Q: The target is Immunity protein 51 from Agromyces, possibly a single domain of it: MAVFDESANDSTSYPPCVLHDARGESGQVFLAFSETAYTTLGALGYPTDGHAMRSFVIAAREHAGLDGEPDNIVYEAEFDQCFLIIDDLAAADTTASVISRAFDDPSTLERIASAATEHSR

The starting nanobody, numbered sequentially along its chain, is: QVQLQESGGGLVQSGGSLRLSCAASRNVSSFLAMGWYRQAPGNQRELVASIYFDDGTKYVDSVKGRFTISRDIAENTVYLQMNSLNPEDTAVYYCKGLLVRGRGRDRYWGKGTQVTVSS

This is the structural model for those sequences.
Amino acid sequence: MAVFDESANDSTSYPPCVLHDARGESGQVFLAFSETAYTTLGALGYPTDGHAMRSFVIAAREHAGLDGEPDNIVYEAEFDQCFLIIDDLAAADTTASVISRAFDDPSTLERIASAATEHSR
Amino acid sequence: QVQLQESGGGLVQSGGSLRLSCAASRNVSSFLAMGWYRQAPGNQRELVASIYFDDGTKYVDSVKGRFTISRDIAENTVYLQMNSLNPEDTAVYYCKGLLVRGRGRDRYWGKGTQVTVSS
Repeated sequence: MAVFDESANDSTSYPPCVLHDARGESGQVFLAFSETAYTTLGALGYPTDGHAMRSFVIAAREHAGLDGEPDNIVYEAEFDQCFLIIDDLAAADTTASVISRAFDDPSTLERIASAATEHSR
Repeated sequence: QVQLQESGGGLVQSGGSLRLSCAASRNVSSFLAMGWYRQAPGNQRELVASIYFDDGTKYVDSVKGRFTISRDIAENTVYLQMNSLNPEDTAVYYCKGLLVRGRGRDRYWGKGTQVTVSS
């Protein structure tokens, strides 16, 4: 059973994403979101639960021309938070980059949040 | 076989406090996420608070500012400190843990502990 080393978290390369490279332990990379991600979306009127964040991430990937739900990404939204379980580092970096760039541009962020609302229907 | 055991429930007056504990048979740092759920009679089980592998936490709005989730790796335990309790907090409280194995995910529930808040 792997013991997660909190010092291996990368919260600086792609804010507001947090990456954890667990390939040496569980064979996967984990992608989670800081409280800032949830509160920023909430300030736009977007829901801040884990299912809503899942919908946002799917919409963000699709906005960038990517498959929103590829085979190498598993969305876990249970604990009123969302995290992604990703098979390889390249997919994790790409997804985190897409989301981080969306959070850097308020108009892009709002467009993605609007598109995500349509997905959750 | 992973086991979770809740304790610390009981009867308390409105405005009172309780601290729930969830003892794990595995190191709590091995869980990707752990959380507290509650279920009142006739209702669906609902998430109350969660804690992630990086000690990130989240709370449902109805308990924000009143409840605090934490973990103690040395004690192998997850806690829920519940302050300013009101009768609507009356429920069975369950601990839940999520372990990741490859692409598989295993979920474990405790048996629950009753919290009753009298008016």

A: All structures and binding outcomes here are computed predictions, not measurements.

Q: What does F53L do in the first round?

A: It is predicted to be strongly deleterious. The binder's Phe53, in CDR2, lies against the target's Phe4, His20 and Phe30, and with leucine the model finds no reliable pose. The smaller side chain may fill this aromatic patch too poorly.

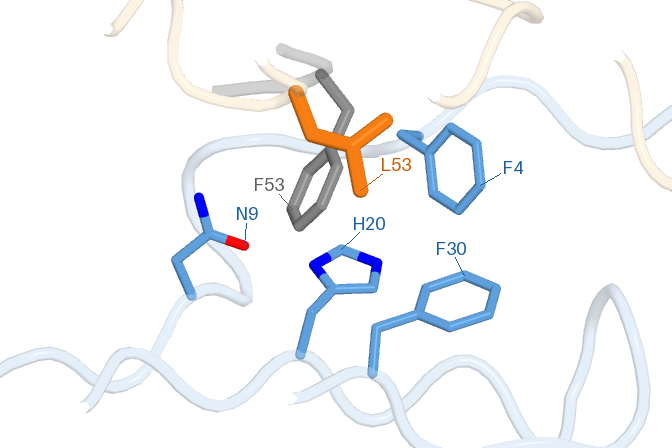
F53L overlaid on the earlier pose near target Phe4, His20 and Phe30, with the old side chain gray, the new one orange and target residues blue. Each close-up shows one of several predicted models, with close polar atoms joined by dashes; some don't hold up in repeat predictions, and the text doesn't count them.

Q: What about F53L+G56I?

A: Predicted affinity increases, and this becomes the parent sequence. In CDR2, Leu53 meets the target's Asn9 and His20, while Ile56 reaches target Val18, where glycine made no stable contact. Since F53L alone fares poorly, the rescue comes from G56I, probably through its new hydrophobic anchor.

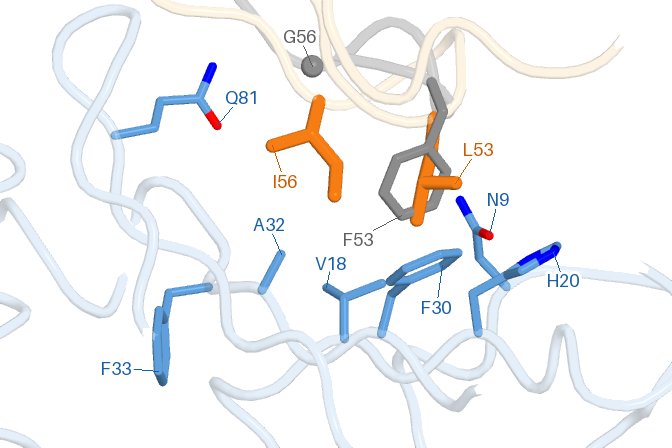
F53L+G56I beside target Asn9, Val18 and His20.

Q: How does L32P+Y52K fare?

A: The model makes it much less likely to bind and cannot place it reliably. Leu32 in CDR1 and Tyr52 in CDR2 normally cover the target's Phe30, Ala32 and Phe83. Proline could distort the loop, and lysine brings charge to a nonpolar surface; either may be responsible.

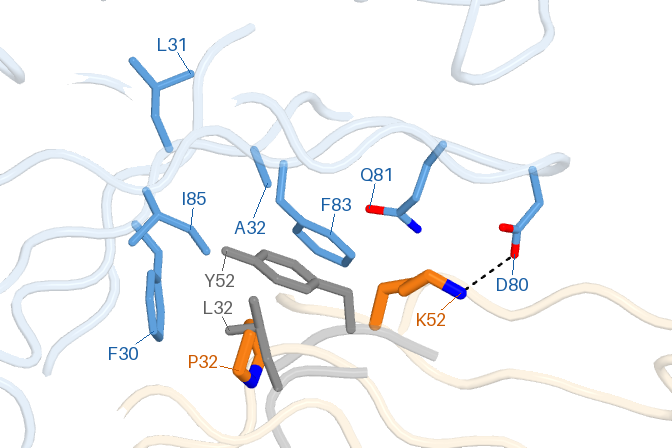
L32P+Y52K near target Phe30, Ala32 and Phe83.

Q: And M34L+G97D?

A: This pair is computed to be very unfavorable, with no dependable pose. Met34 in CDR1 and Gly97 in CDR3 only graze target Phe79, so lost contacts explain little. The nanobody's own packing may suffer.

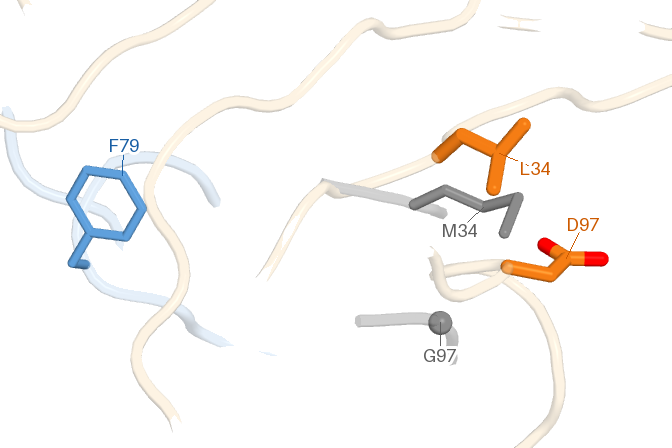
M34L+G97D with target Phe79.

Q: What happens with G35R+G102Y?

A: Predicted affinity falls sharply, and the pose becomes uncertain. The binder's Gly35 sits just by target Phe79, and Gly102 in CDR3 makes a backbone hydrogen bond to target Gln28. Either site may lack room for a bulky side chain.

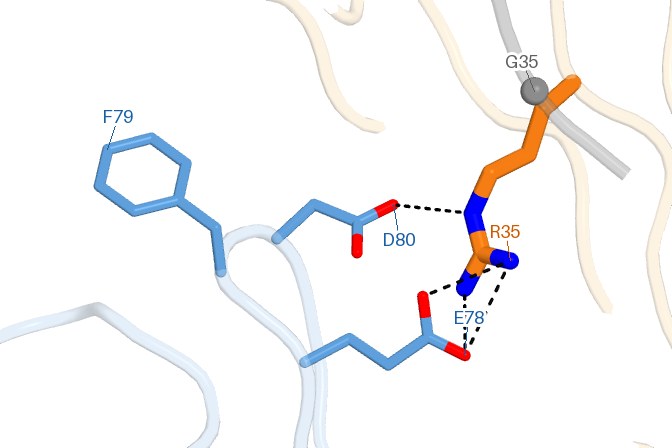
G35R near target Glu78, Phe79 and Asp80.

Q: Does M34I+D55K change anything?

A: It is predicted to be neutral, so the parent stays. Ile34 brushes target Phe79 as methionine does. In CDR2, Lys55 gives up aspartate's hydrogen bond to target Asn9 without finding a steady partner, which suggests that bond is dispensable.

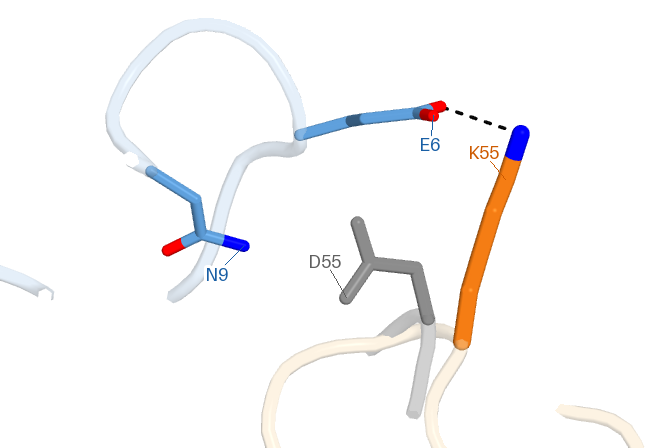
D55K beside target Glu6 and Asn9.

Q: What about S50Y+D55Q?

A: It is expected to reduce affinity. Gln55 keeps the bond to target Asn9 and touches Glu6. In CDR2, Tyr50 still bonds to target Gln81 but loses serine's hydrogen bond to the Phe79 backbone, and the binder's Lys58 and Leu98 lose contacts too. Crowding by tyrosine is plausible, though not isolated.

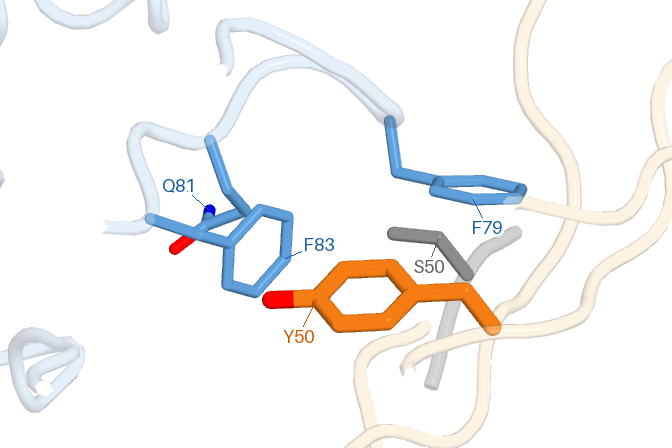
S50Y with target Phe79, Gln81 and Phe83.

Q: How does R103K compare?

A: Predicted affinity is essentially unchanged. Arg103 in CDR3 forms a salt bridge with target Asp87, touches Val74 and bonds to the Asp71 backbone, whereas lysine merely skims Asp87. Those contacts apparently contribute little, and arginine stays.

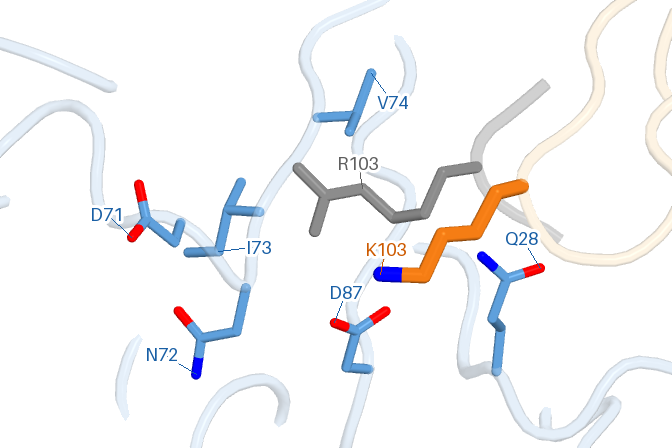
R103K near target Asp71, Val74 and Asp87.

Q: And D55V?

A: It is predicted to be beneficial and joins the parent sequence. Valine gives up the hydrogen bond to target Asn9, while neighboring Ile56 gains contact with target Ala32. Removing a negative charge near target Glu6 may help, but the lysine and glutamine variants do that too without a gain. Valine's compact, branched shape may settle the loop.

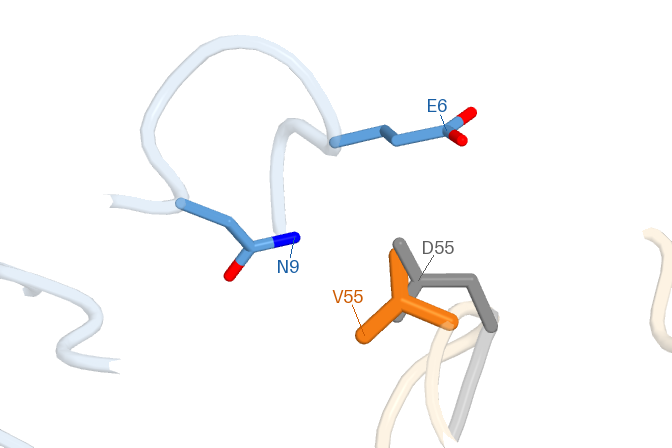
D55V beside target Glu6 and Asn9.

Q: What does I56V do?

A: It is computed to be neutral and is not kept. Ile56 contacts the target's Val18, Ala32 and Phe33; valine retains Val18 and adds a backbone hydrogen bond to Gln81. Either branched side chain seems adequate.

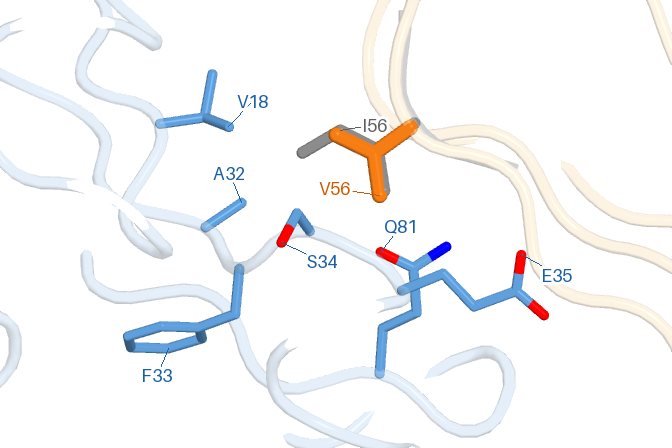
I56V among target Val18, Ala32, Phe33 and Gln81.

Q: What about L98N?

A: A large drop in affinity is predicted, with no trustworthy pose. Leu98 in CDR3 rests against the target's Glu76, Phe79 and Phe83. A polar amide is probably a poor partner for those two rings.

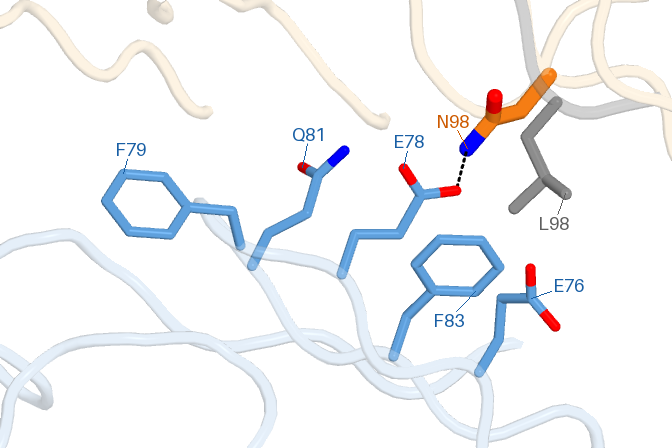
L98N near target Glu76, Phe79 and Phe83.

Q: How does A33G+Y52I fare?

A: It is expected to enhance affinity, and both substitutions enter the parent sequence. In CDR1, Gly33 largely gives up alanine's contacts with target Phe79 and Phe83. Ile52 meets target Phe79 and Gln81, where tyrosine met Ala32 and Phe83, and Leu53 gains a backbone hydrogen bond to target Asn9. The smaller pair may seat more snugly around Phe79, but neither can be credited alone.

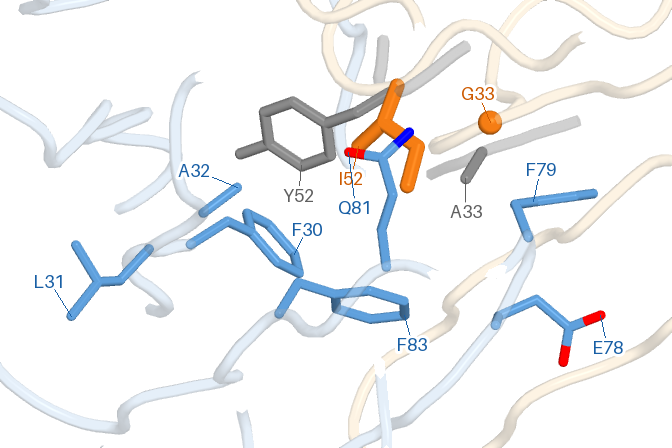
A33G+Y52I with target Ala32, Phe79, Gln81 and Phe83.

Q: And I52F+I56F?

A: This variant is far less likely to bind, by the model. The binder's Phe52 swaps target Phe79 and Gln81 for Ala32 and Phe83, much like the earlier tyrosine. Its Phe56 keeps target Val18 and Ala32 but trades Phe33 for Ser34. Two rings may be too bulky here.

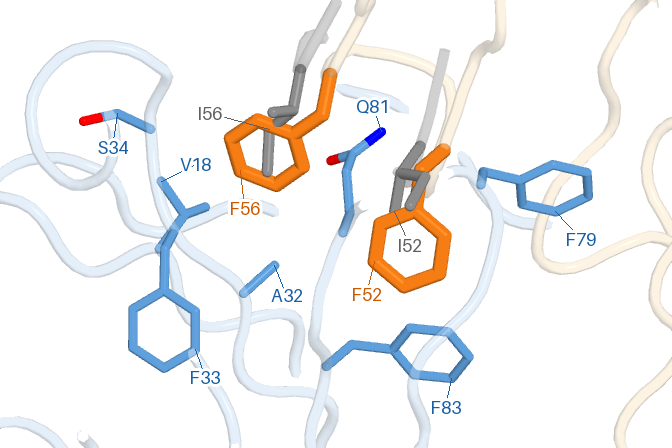
I52F+I56F near target Val18, Ala32, Phe79 and Phe83.

Q: What happens with M34D?

A: It is computed to be highly unfavorable. Aspartate loses methionine's faint contact with target Phe79, and the binder's Ser50 and Ile52 also lose hold of that residue. Position 34 usually points into a nanobody's core, so a charge there could disturb the binding surface indirectly.

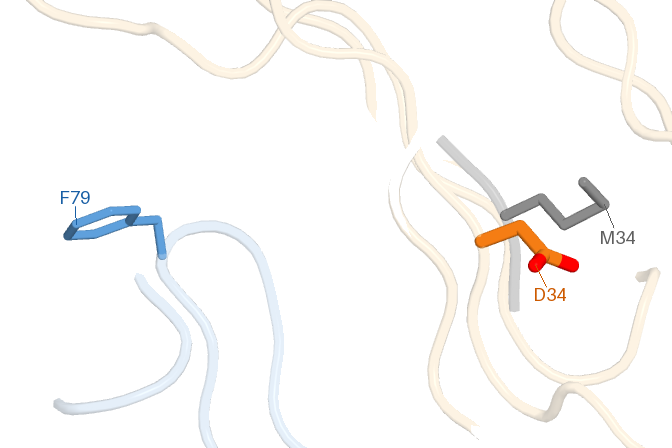
M34D with target Phe79.

Q: What about F31L+R105W?

A: Predicted affinity decreases greatly. Leu31 in CDR1 loses phenylalanine's light touch on target Phe4. Trp105 in CDR3 lies against target Glu76 and Ile85 but cannot form arginine's salt bridge to Glu76. That loss may matter, although binder Ser50 and Leu53 also shed contacts and the two substitutions cannot be separated.

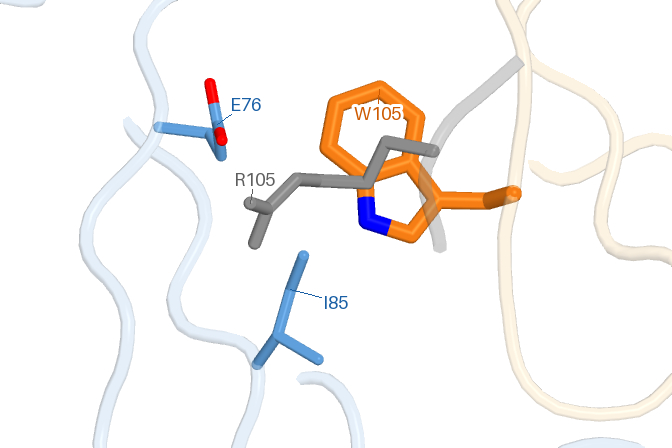
R105W near target Glu76 and Ile85, with the old binder overlaid on the new pose.

Q: Does S30T matter?

A: It is predicted to be neutral, and serine stays. Ser30 in CDR1 grazes the target's Met1, Ala2 and Phe4, while threonine rests against Met1. Extra contact with the chain's tip seems to add little.

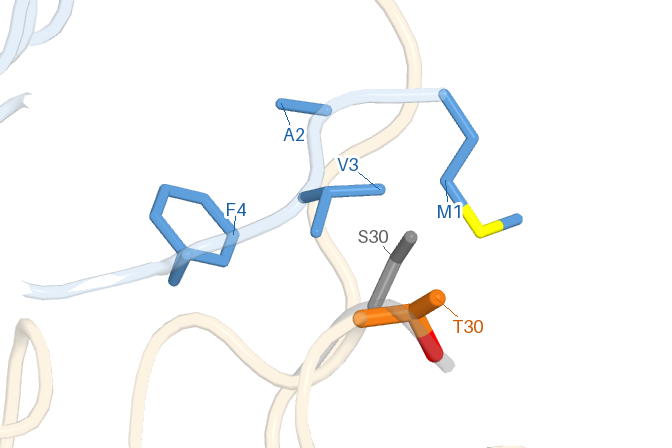
S30T beside target Met1, Ala2 and Phe4.

Q: How does G33F+R103Y do?

A: It is expected to reduce affinity markedly. Tyr103, like arginine in this parent, hardly reaches target Gln28 and Asp87. The binder's Phe33 presses against target Glu78 and Phe83, while Ser50 and Ile52 lose target Phe79. Bulk at position 33 is the likelier cause, though it is not tested alone.

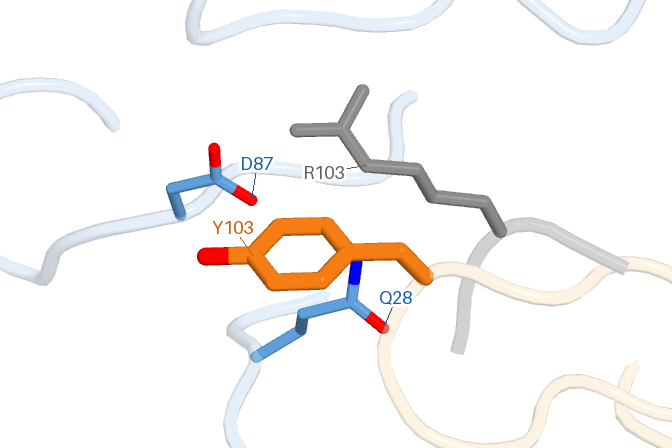
R103Y near target Gln28 and Asp87.

Q: And L98H?

A: The prediction is strongly deleterious. Histidine touches the same target residues as leucine, Glu78, Phe79 and Phe83, so the contacts do not explain it. Taken with the asparagine result, it suggests this position needs a nonpolar side chain.

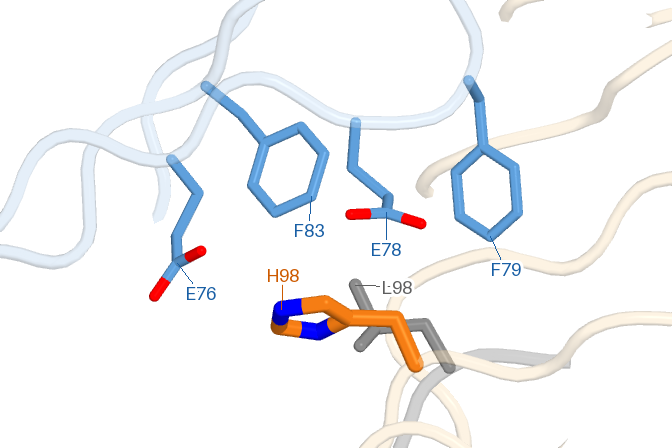
L98H among target Glu78, Phe79 and Phe83.

Q: What about S29I+L53T?

A: It is computed to be unfavorable and is not kept. Ile29 in CDR1 loses serine's slight contact with target Val3. Thr53 keeps target His20 but loses Phe4 and the backbone bond to Asn9, while binder Ile52 and Ile56 also lose contacts. Threonine may be too small and polar, but its effect is not isolated.

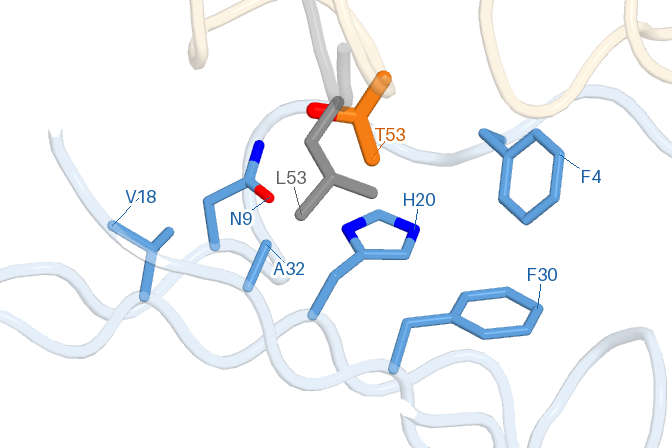
L53T near target Phe4, Asn9 and His20.

Q: Which design comes out best overall?

A: The one carrying A33G+Y52I+F53L+D55V+G56I, which has a confidently modelled interface and is predicted to bind far better than the start.

Its sequence is: QVQLQESGGGLVQSGGSLRLSCAASRNVSSFLGMGWYRQAPGNQRELVASIILDVITKYVDSVKGRFTISRDIAENTVYLQMNSLNPEDTAVYYCKGLLVRGRGRDRYWGKGTQVTVSS

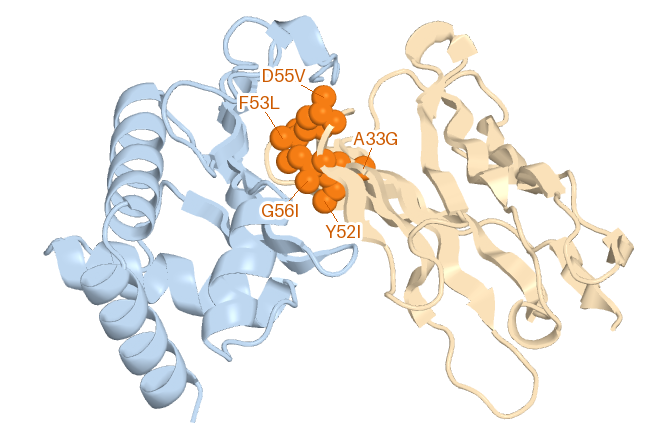
The final complex, with the target pale blue, the binder pale orange and side chains that differ from the start as orange spheres.

Q: What does this target want from a binder?

A: The predictions favor close, largely nonpolar packing around the target's Phe79 and Phe83. The binder supplies it through Leu32, Ile52 and Leu98, framework Tyr37 and Leu47, and a small Ser50 that hydrogen-bonds to the Phe79 backbone and Gln81. In CDR2, they favor isoleucine or valine at 56 against target Val18, valine at 55, and a sizeable hydrophobic residue at 53 by target Phe4 and His20, with leucine working only once 56 is filled. Binder Lys96, Arg105 and Arg107 complement the target's Glu76 and Glu78, while positions 30 and 103 tolerate conservative changes.

The clearest things to avoid are polar residues at binder position 98 and negative charge at 34. On weaker evidence from paired substitutions, the predictions also favor keeping Arg105 and avoiding bulky side chains at 33, 35, 50 and 56.